Sequence variants of a minibinder against a probable nicotinate-nucleotide adenylyltransferase

The target is a probable nicotinate-nucleotide adenylyltransferase from Rhodothermaceae bacterium.

Target sequence: MHPMKVGIFGGSFNPPHIAHSIVAETIRSQFNLDVVLWVPTYAPPHKSTIQLTPYKYRLGMVRAAVAEHSFFQVSDIEKTLDSPTYTIRMLGALRKRYPDAEFNLVLGGDSLAYFDTWTQPEEIAKEVKLLVYPRMNYPVTYTALALPDYLSGRVEFADAPVMSLSAEYIRKRIFEEKSVRYLILESVREYINEHRLYKDKTRTENHFRLR

Starting binder sequence: MDKYERLLNEVFYADDPEALLDLFEENPEDREEIVELVRKAVGSGSAEPEIYRALRYIEEKLAQ

Co-folded model of the target and the binder:
């Protein structure tokens, strides 16, 4: 009996889009994962001029994005953690829910390139295998040659296509009332419309550009 | 260092790489400090790809 193979796919998902779905499915299939948990980041409200789209909406959009895929689930585990929600703490909380599972952390080549800046990266590497999908300027073969010793045997590279689609591009198109057909799932588009998300400029843009 | 830390956290949570690039370009005397603060912020493991792309860009500009 194999332990349950769990993929952990973290991100802001603001909004979740087709490149997220392609990465998640490509990795699920290639590595025979039993489930991929989509884990939206939690960012509690700040007394600041800049806010990420509220967690409840990002969680709702991810639920809409994965609803029809039998191998995808959404985890709200980060809401249970003190801020900042470091990956090592998130993994500890997930381990309580999945005590015997094999954890596989899904991340891009860009994230891997900065993995040594994460909190307790060696402890993360003991807890998970890293399943790495390619990013522009982070080809899998080049990245593999530059790995630090503590990642030896802990990294697998995914056979996913390189994609440049970003949530920022999608948010801008929605604000400008341009089509996002095929960029996001229809269920996500319906959720965005229902809640009128992305209809206003971000406060970050106003804050810096008025200088 | 405090003058940038709050703004960088806001940029980070708002997923706004253009604001990060503007901060770097507008403060040439503090570019090393800004790069180090961004590197620290991505250490949470939650940075979006656009933030990593902007970080790589400013690191390359700093090294020129």
């Amino acid at each position: 009996m194999h332990p349950m193979k769990v993929g952990i796919f973290g991100g802001s998902f603001n909004p979740p889009h087709i490149a997220h779905s392609i990465v998640a499915e490509t990795i699920r299939s290639q590595f025979n994962l039993d489930v991929v948990l989509w884990v939206p980041t939690y960012a509690p409200p700040h007394k600041s001029t800049i806010q990420l789209t509220p967690y409840k909406y990002r969680l709702g959009m991810v639920r809409a994005a994965v609803a029809e895929h039998s191998f995808f689930q959404v985890s709200d585990i980060e809401k249970t953690l003190d801020s900042p929600t470091y990956t090592i703490r998130m993994l500890g909380a997930l381990r309580k829910r999945y005590p015997d599972a094999e954890f596989n952390l899904v991340l891009g080549g860009d994230s891997l390139a900065y993995f040594d800046t994460w909190t307790q990266p060696e402890e993360i590497a003991k807890e998970v295998k890293l399943l790495v999908y390619p990013r522009m300027n982070y080809p899998v073969t080049y990245t593999a040659l530059a790995l630090p010793d503590y990642l030896s045997g802990r990294v697998e590279f995914a056979d996913a296509p390189v994609m440049s689609l970003s949530a920022e591009y999608i948010r801008k198109r929605i604000f400008e009332e341009k089509s996002v057909r095929y960029l996001i799932l229809e269920s996500v588009r319906e959720y965005i419309n229902e809640h009128r998300l992305y209809k206003d400029k971000t406060r970050t843009e106003n804050h810096f550009r008025l200088r | 260092m405090d003058k940038y830390e709050r703004l960088l956290n806001e940029v980070f949570y708002a997923d706004d790489p253009e604001a990060l690039l503007d901060l770097f370009e507008e403060n040439p005397e503090d570019r090393e400090e800004i790069v180090e603060l961004v590197r620290k912020a991505v250490g949470s493991g939650s940075a979006e790809p656009e933030i990593y792309r902007a970080l790589r860009y400013i690191e390359e500009k700093l090294a020129q």

All structures and effects of sequence changes described here are inferred from computational predictions, and none is measured.

The first variant is G43->L + S46->H, in the binder's third helix and the loop after it. The starting design, our parent sequence for now, has no reliable placement on the target, so neither old residue has assignable contacts. Computed against the parent, the pair is negative for binding. The variant cannot be placed reliably either. Both substitutions add bulk, but we cannot tell whether that is the cause, and neither is kept.

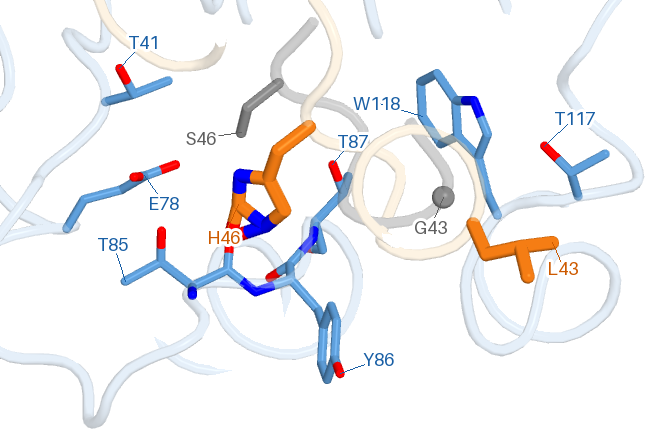
Binder substitutions G43->L + S46->H near target T41, T85, Y86, T87 and W118, with old side chains in gray, new ones in orange and target residues in blue. Only one of the repeated predictions is pictured each time, with dashes for its possible hydrogen bonds; the text follows the consensus of the predictions, so the two can differ.

R56->V replaces a long, positive side chain in the binder's fourth helix with a short, branched hydrophobic one. What the arginine touches is unknown. Predicted affinity stays about level. The binding geometry remains uncertain, so this says little about the position, and the parent sequence keeps R56.

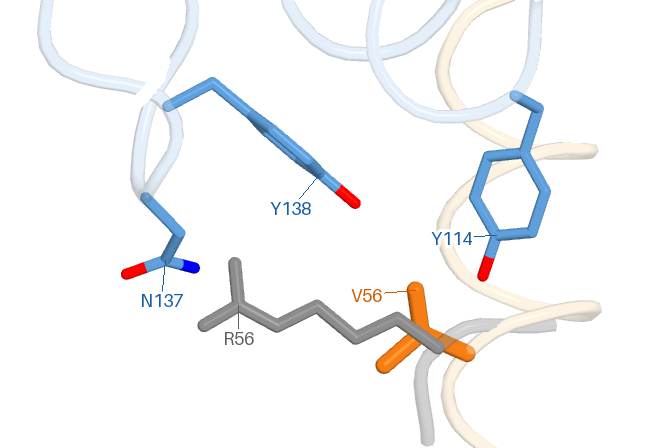
Binder substitution R56->V, with target Y114, N137 and Y138.

Y13->F removes the hydroxyl from a tyrosine in the binder's first helix, again a residue with no established partners. Looking at this substitution, the predicted binding verdict is neutral. No dependable arrangement emerges with phenylalanine, and tyrosine stays.

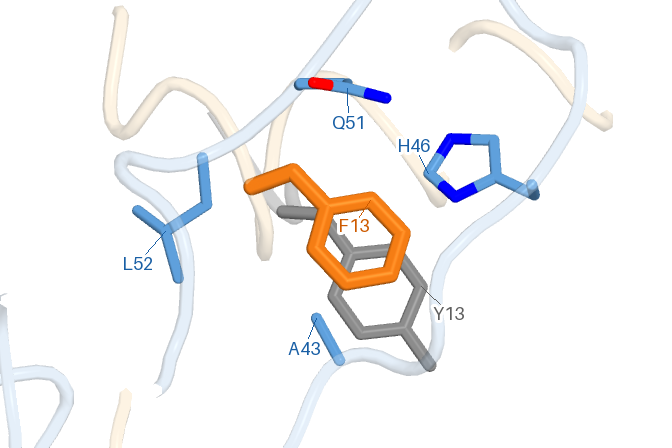
Binder substitution Y13->F, with target A43, H46, Q51 and L52.

P49->A + Y52->R + R56->I changes three residues of the binder's fourth helix, none with contacts we can trust. Modelled binding of the target deteriorates. The variant loses a proline and an aromatic ring and moves a positive charge by one helical turn, but without a settled complex these effects cannot be interpreted. The parent sequence stands.

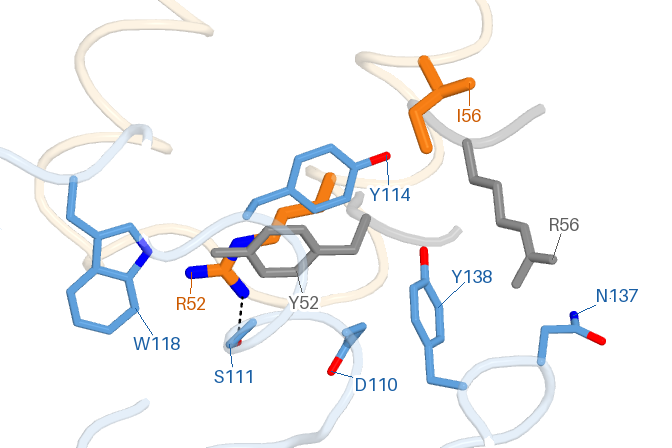
Binder substitutions Y52->R + R56->I, with target D110, S111, Y114, W118 and Y138.

E48->T + Y52->H removes an acid from the loop before the binder's fourth helix and puts a smaller, more polar ring in the helix itself. The old residues' partners are undetermined. Relative to the parent, the computed effect on binding is negative. The placement is still unresolved and offers no explanation, and both substitutions are dropped.

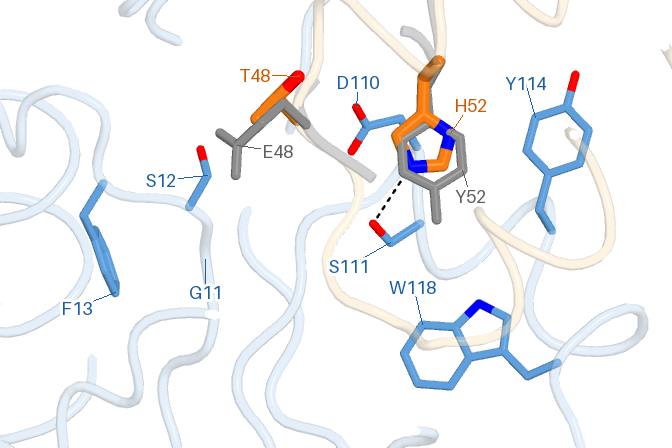
Binder substitutions E48->T + Y52->H, with target S12, F13, D110, S111 and Y114.

E10->L + P49->V puts branched hydrophobic residues in the binder's first and fourth helices, replacing a glutamate and a proline whose contacts are undefined. Predicted affinity goes down. We have no trustworthy view of the new side chains and cannot apportion the loss between them. Neither carries forward.

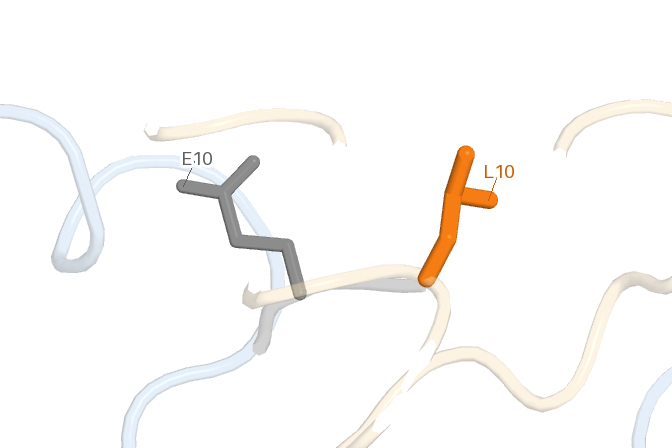
Binder substitution E10->L, with the old binder laid onto the new pose and no target residue close enough to draw.

E10->G + E48->R alters two binder glutamates with no assigned partners, removing one side chain and reversing the charge of the other. For this pair, the predicted verdict is unfavorable. Glycine tends to destabilize helices, which might contribute, but the complex is too uncertain to support a specific cause. The starting design remains the parent sequence.

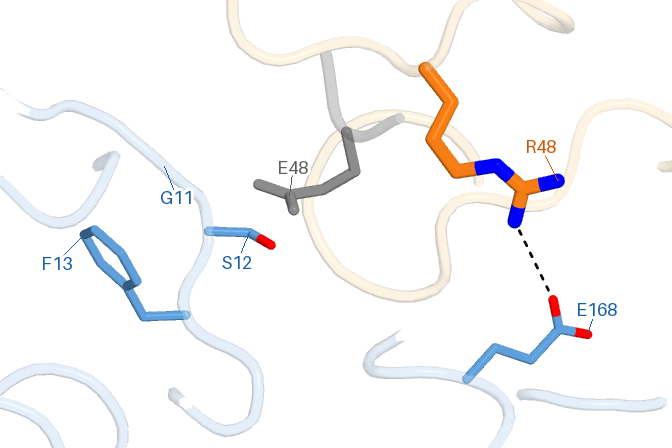
Binder substitution E48->R, with target G11, S12, F13 and E168.

N9->L + E10->D changes two neighbors in the binder's first helix, likewise without assigned partners. Binding after these substitutions is predicted to improve, and there is now a complex we can interpret. Binder D10 hydrogen bonds to target S48 and rests against S48 and I50, both in a target loop, while binder L9 makes no consistent contact. Aspartate keeps the negative charge on a shorter arm, which may suit this loop; the leucine and glycine tried earlier offer no side-chain hydrogen bond. Every change at position 10 comes with a second substitution, however, so the credit belongs to the pair. This variant becomes the parent sequence.

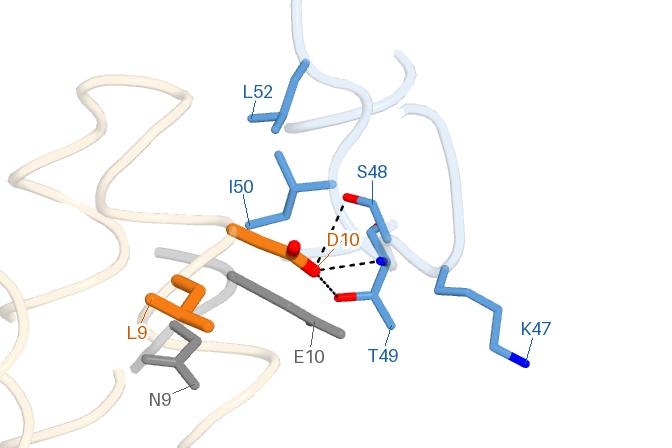
Binder substitutions N9->L + E10->D, with target K47, S48, T49, I50 and L52.

P17->S sits at the start of the binder's second helix, where the proline lies against target E168. Computed against the new parent, it is strongly positive for binding. Serine hydrogen bonds to E168 through both its backbone and its side chain. The likely reason is that proline has no hydrogen to donate, whereas serine offers the carboxylate an amide NH and a hydroxyl.

Contacts also shift elsewhere. Binder L7, L9 and D10 gain packing against target I50, P84 and H46, respectively, while binder E48 loses a hydrogen bond to target S12 and binder E50 leaves target S166. The gain belongs to one substitution, but its mechanism may be more than local. S17 is carried forward.

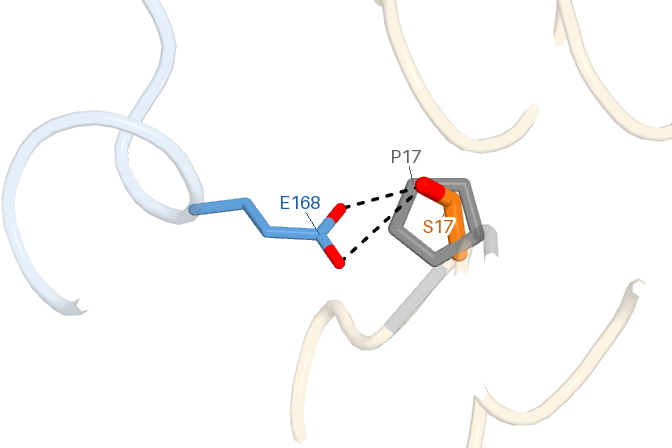
Binder substitution P17->S, with target E168.

F12->V shrinks a residue in the binder's first helix that has no persistent contact with the target. Here the predicted binding verdict is favorable. Valine only grazes target S12, so its own contact hardly explains the result. Elsewhere, binder M1 meets target P84, binder R6 hydrogen bonds to target S83, and the backbone of binder Y13 bonds to target S12. Packing is lost between binder Y13 and target L52, and between binder S44 and target Y86. Removing the large ring may let the first helix seat differently. V12 joins the parent sequence.

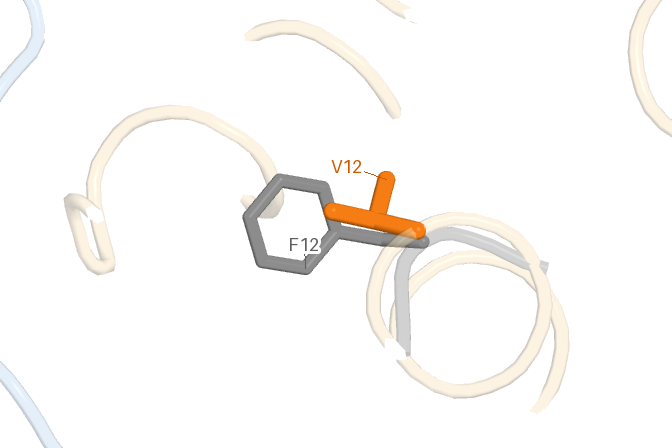
Binder substitution F12->V, with no target residue near enough to be shown.

Y4->I + L9->F also concerns the binder's first helix, where Y4 lies against target L210 and R211, and L9 against target P84. Modelled binding remains comparable. Both new residues keep the same packing partners. Binder L23 gains contact with target L210, while binder R6 loses its bond to target S83 and binder D10 its packing on target I50. These two sites seem to accept either aromatic or aliphatic side chains, although opposing effects could be cancelling. The parent keeps Y4 and L9.

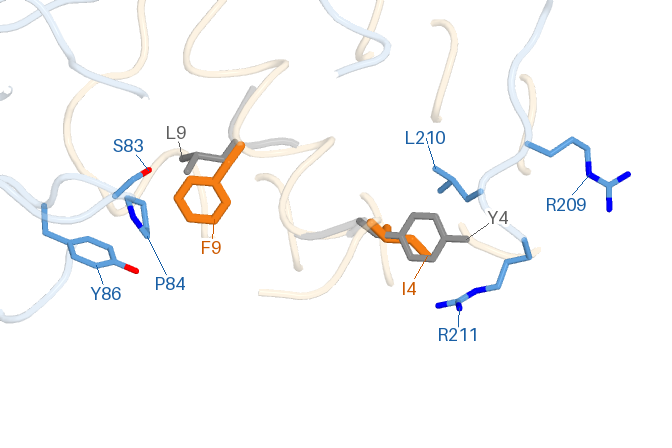
Binder substitutions Y4->I + L9->F, with target S83, P84, L210 and R211.

D15->R + A19->Q alters the loop after the binder's first helix and a site in its second. Binder D15 forms a salt bridge and a backbone hydrogen bond with target R171, though it also lies near the like-charged target E168. Binder A19 just brushes target I50, R203 and F208. Compared with the parent, the computed effect is strongly negative for binding, and the binder no longer has a reliable placement. Putting a positive charge opposite R171 plausibly turns attraction into repulsion, but the glutamine may contribute too. Neither substitution is retained.

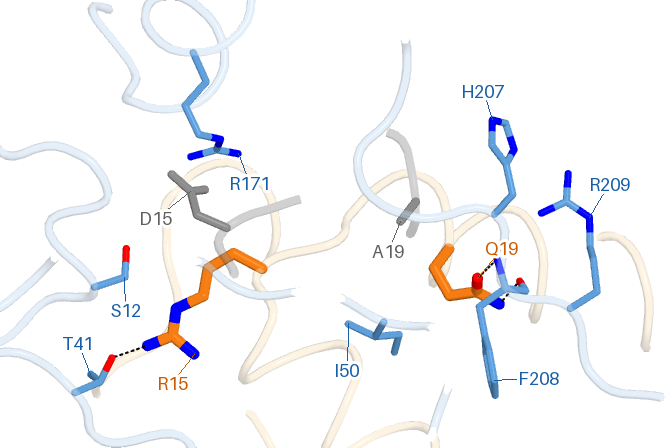
Binder substitutions D15->R + A19->Q, with target I50, R171, H207 and F208.

S46->N lengthens a binder loop residue that rests on target T41. Predicted affinity is essentially flat. Asparagine keeps that contact and adds hydrogen bonds to the backbone and side chain of target T85. Binder E48 also gains packing on target S12, while binder Y52 loses its hydrogen bond to target S111. New hydrogen bonds need not give a net gain, perhaps because polar groups must give up water to form them, or because other bonds are lost. S46 stays in the parent.

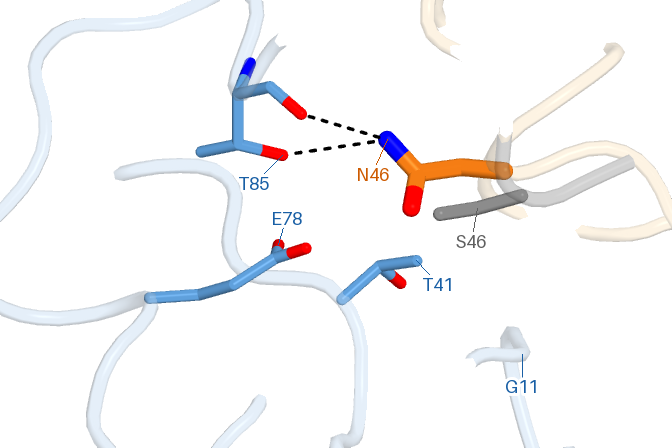
Binder substitution S46->N, with target G11, T41, E78 and T85.

A19->W + S44->T + Y52->I spans the binder's second, third and fourth helices. Binder A19 scarcely reaches target I50, R203 and F208, and binder S44 hydrogen bonds through its backbone to target T87. Binder Y52 lies against target D110, S111 and Y114, with a hydrogen bond to S111. Taking the three together, the predicted verdict is favorable.

W19 now packs against the residues that alanine only brushed. T44 keeps the backbone bonds and adds contact with target Y86, while I52 retains D110 and Y114 but gives up S111. Elsewhere, binder E48 gains packing on target S12 and binder D15 is no longer close to target E168, while binder L7 and Y13 lose contact with target I50 and A43, respectively. Filling the space beside I50 and F208 with a broad ring is an attractive explanation, but no variant isolates it. All three enter the parent sequence.

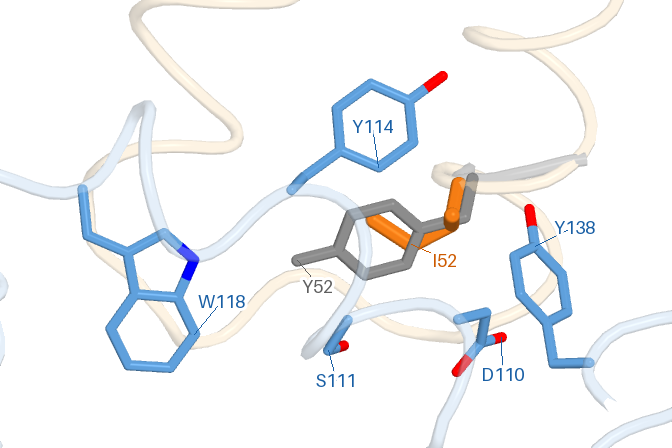
Binder substitution Y52->I, with target D110, S111, Y114, W118 and Y138.

E29->Q neutralizes a binder loop residue that forms a salt bridge with target R209. Binding is expected to remain comparable. Glutamine makes no lasting target contact, suggesting that the bridge contributes little, as is common for ion pairs exposed to water. The parent keeps E29.

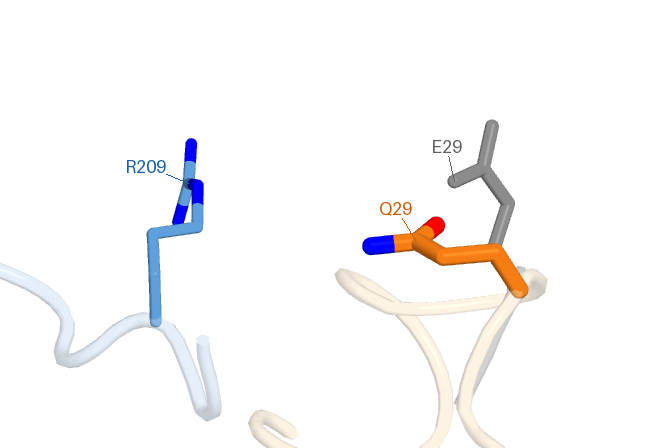
Binder substitution E29->Q, with target R209.

The best design overall carries N9->L + E10->D + F12->V + P17->S + A19->W + S44->T + Y52->I. It has a confidently modelled interface and is predicted to bind far better than the start.

Final binder sequence: MDKYERLLLDVVYADDSEWLLDLFEENPEDREEIVELVRKAVGTGSAEPEIIRALRYIEEKLAQ

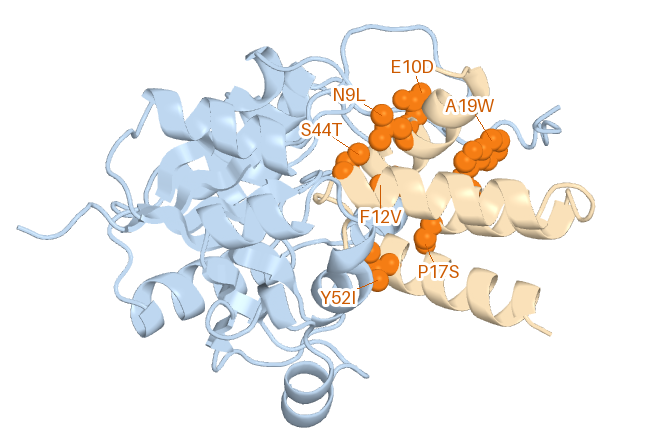
The whole final complex, with the target in pale blue, the binder in pale orange and side chains that differ from the start as orange spheres.

What does this target want from a binder? The predictions most clearly favor serine at binder position 17, offering backbone and side-chain hydrogen bonds to target E168, and the smaller valine over phenylalanine at position 12. On evidence from combined substitutions, they also favor a short acid at binder position 10 for target H46 and S48, a hydrophobic residue at 9 for target P84, and a large aromatic at 19 for target I50, R203 and F208. The same qualification applies to threonine at 44, beside target Y86 and T87, and isoleucine at 52, against target D110 and Y114.

Unchanged binder residues also carry the modelled interface: Y4 meets target L210 and R211, Y13 bonds to target T85, the backbone at 14 and 15 engages target R171, and E48 bonds to target S12, F13 and H20. The predictions argue against proline at binder position 17 and, less cleanly, against a positive charge at 15 or removing the acids at 10 and 48. They give no clear reward for extra hydrogen bonds at 46 or for the salt bridge at 29.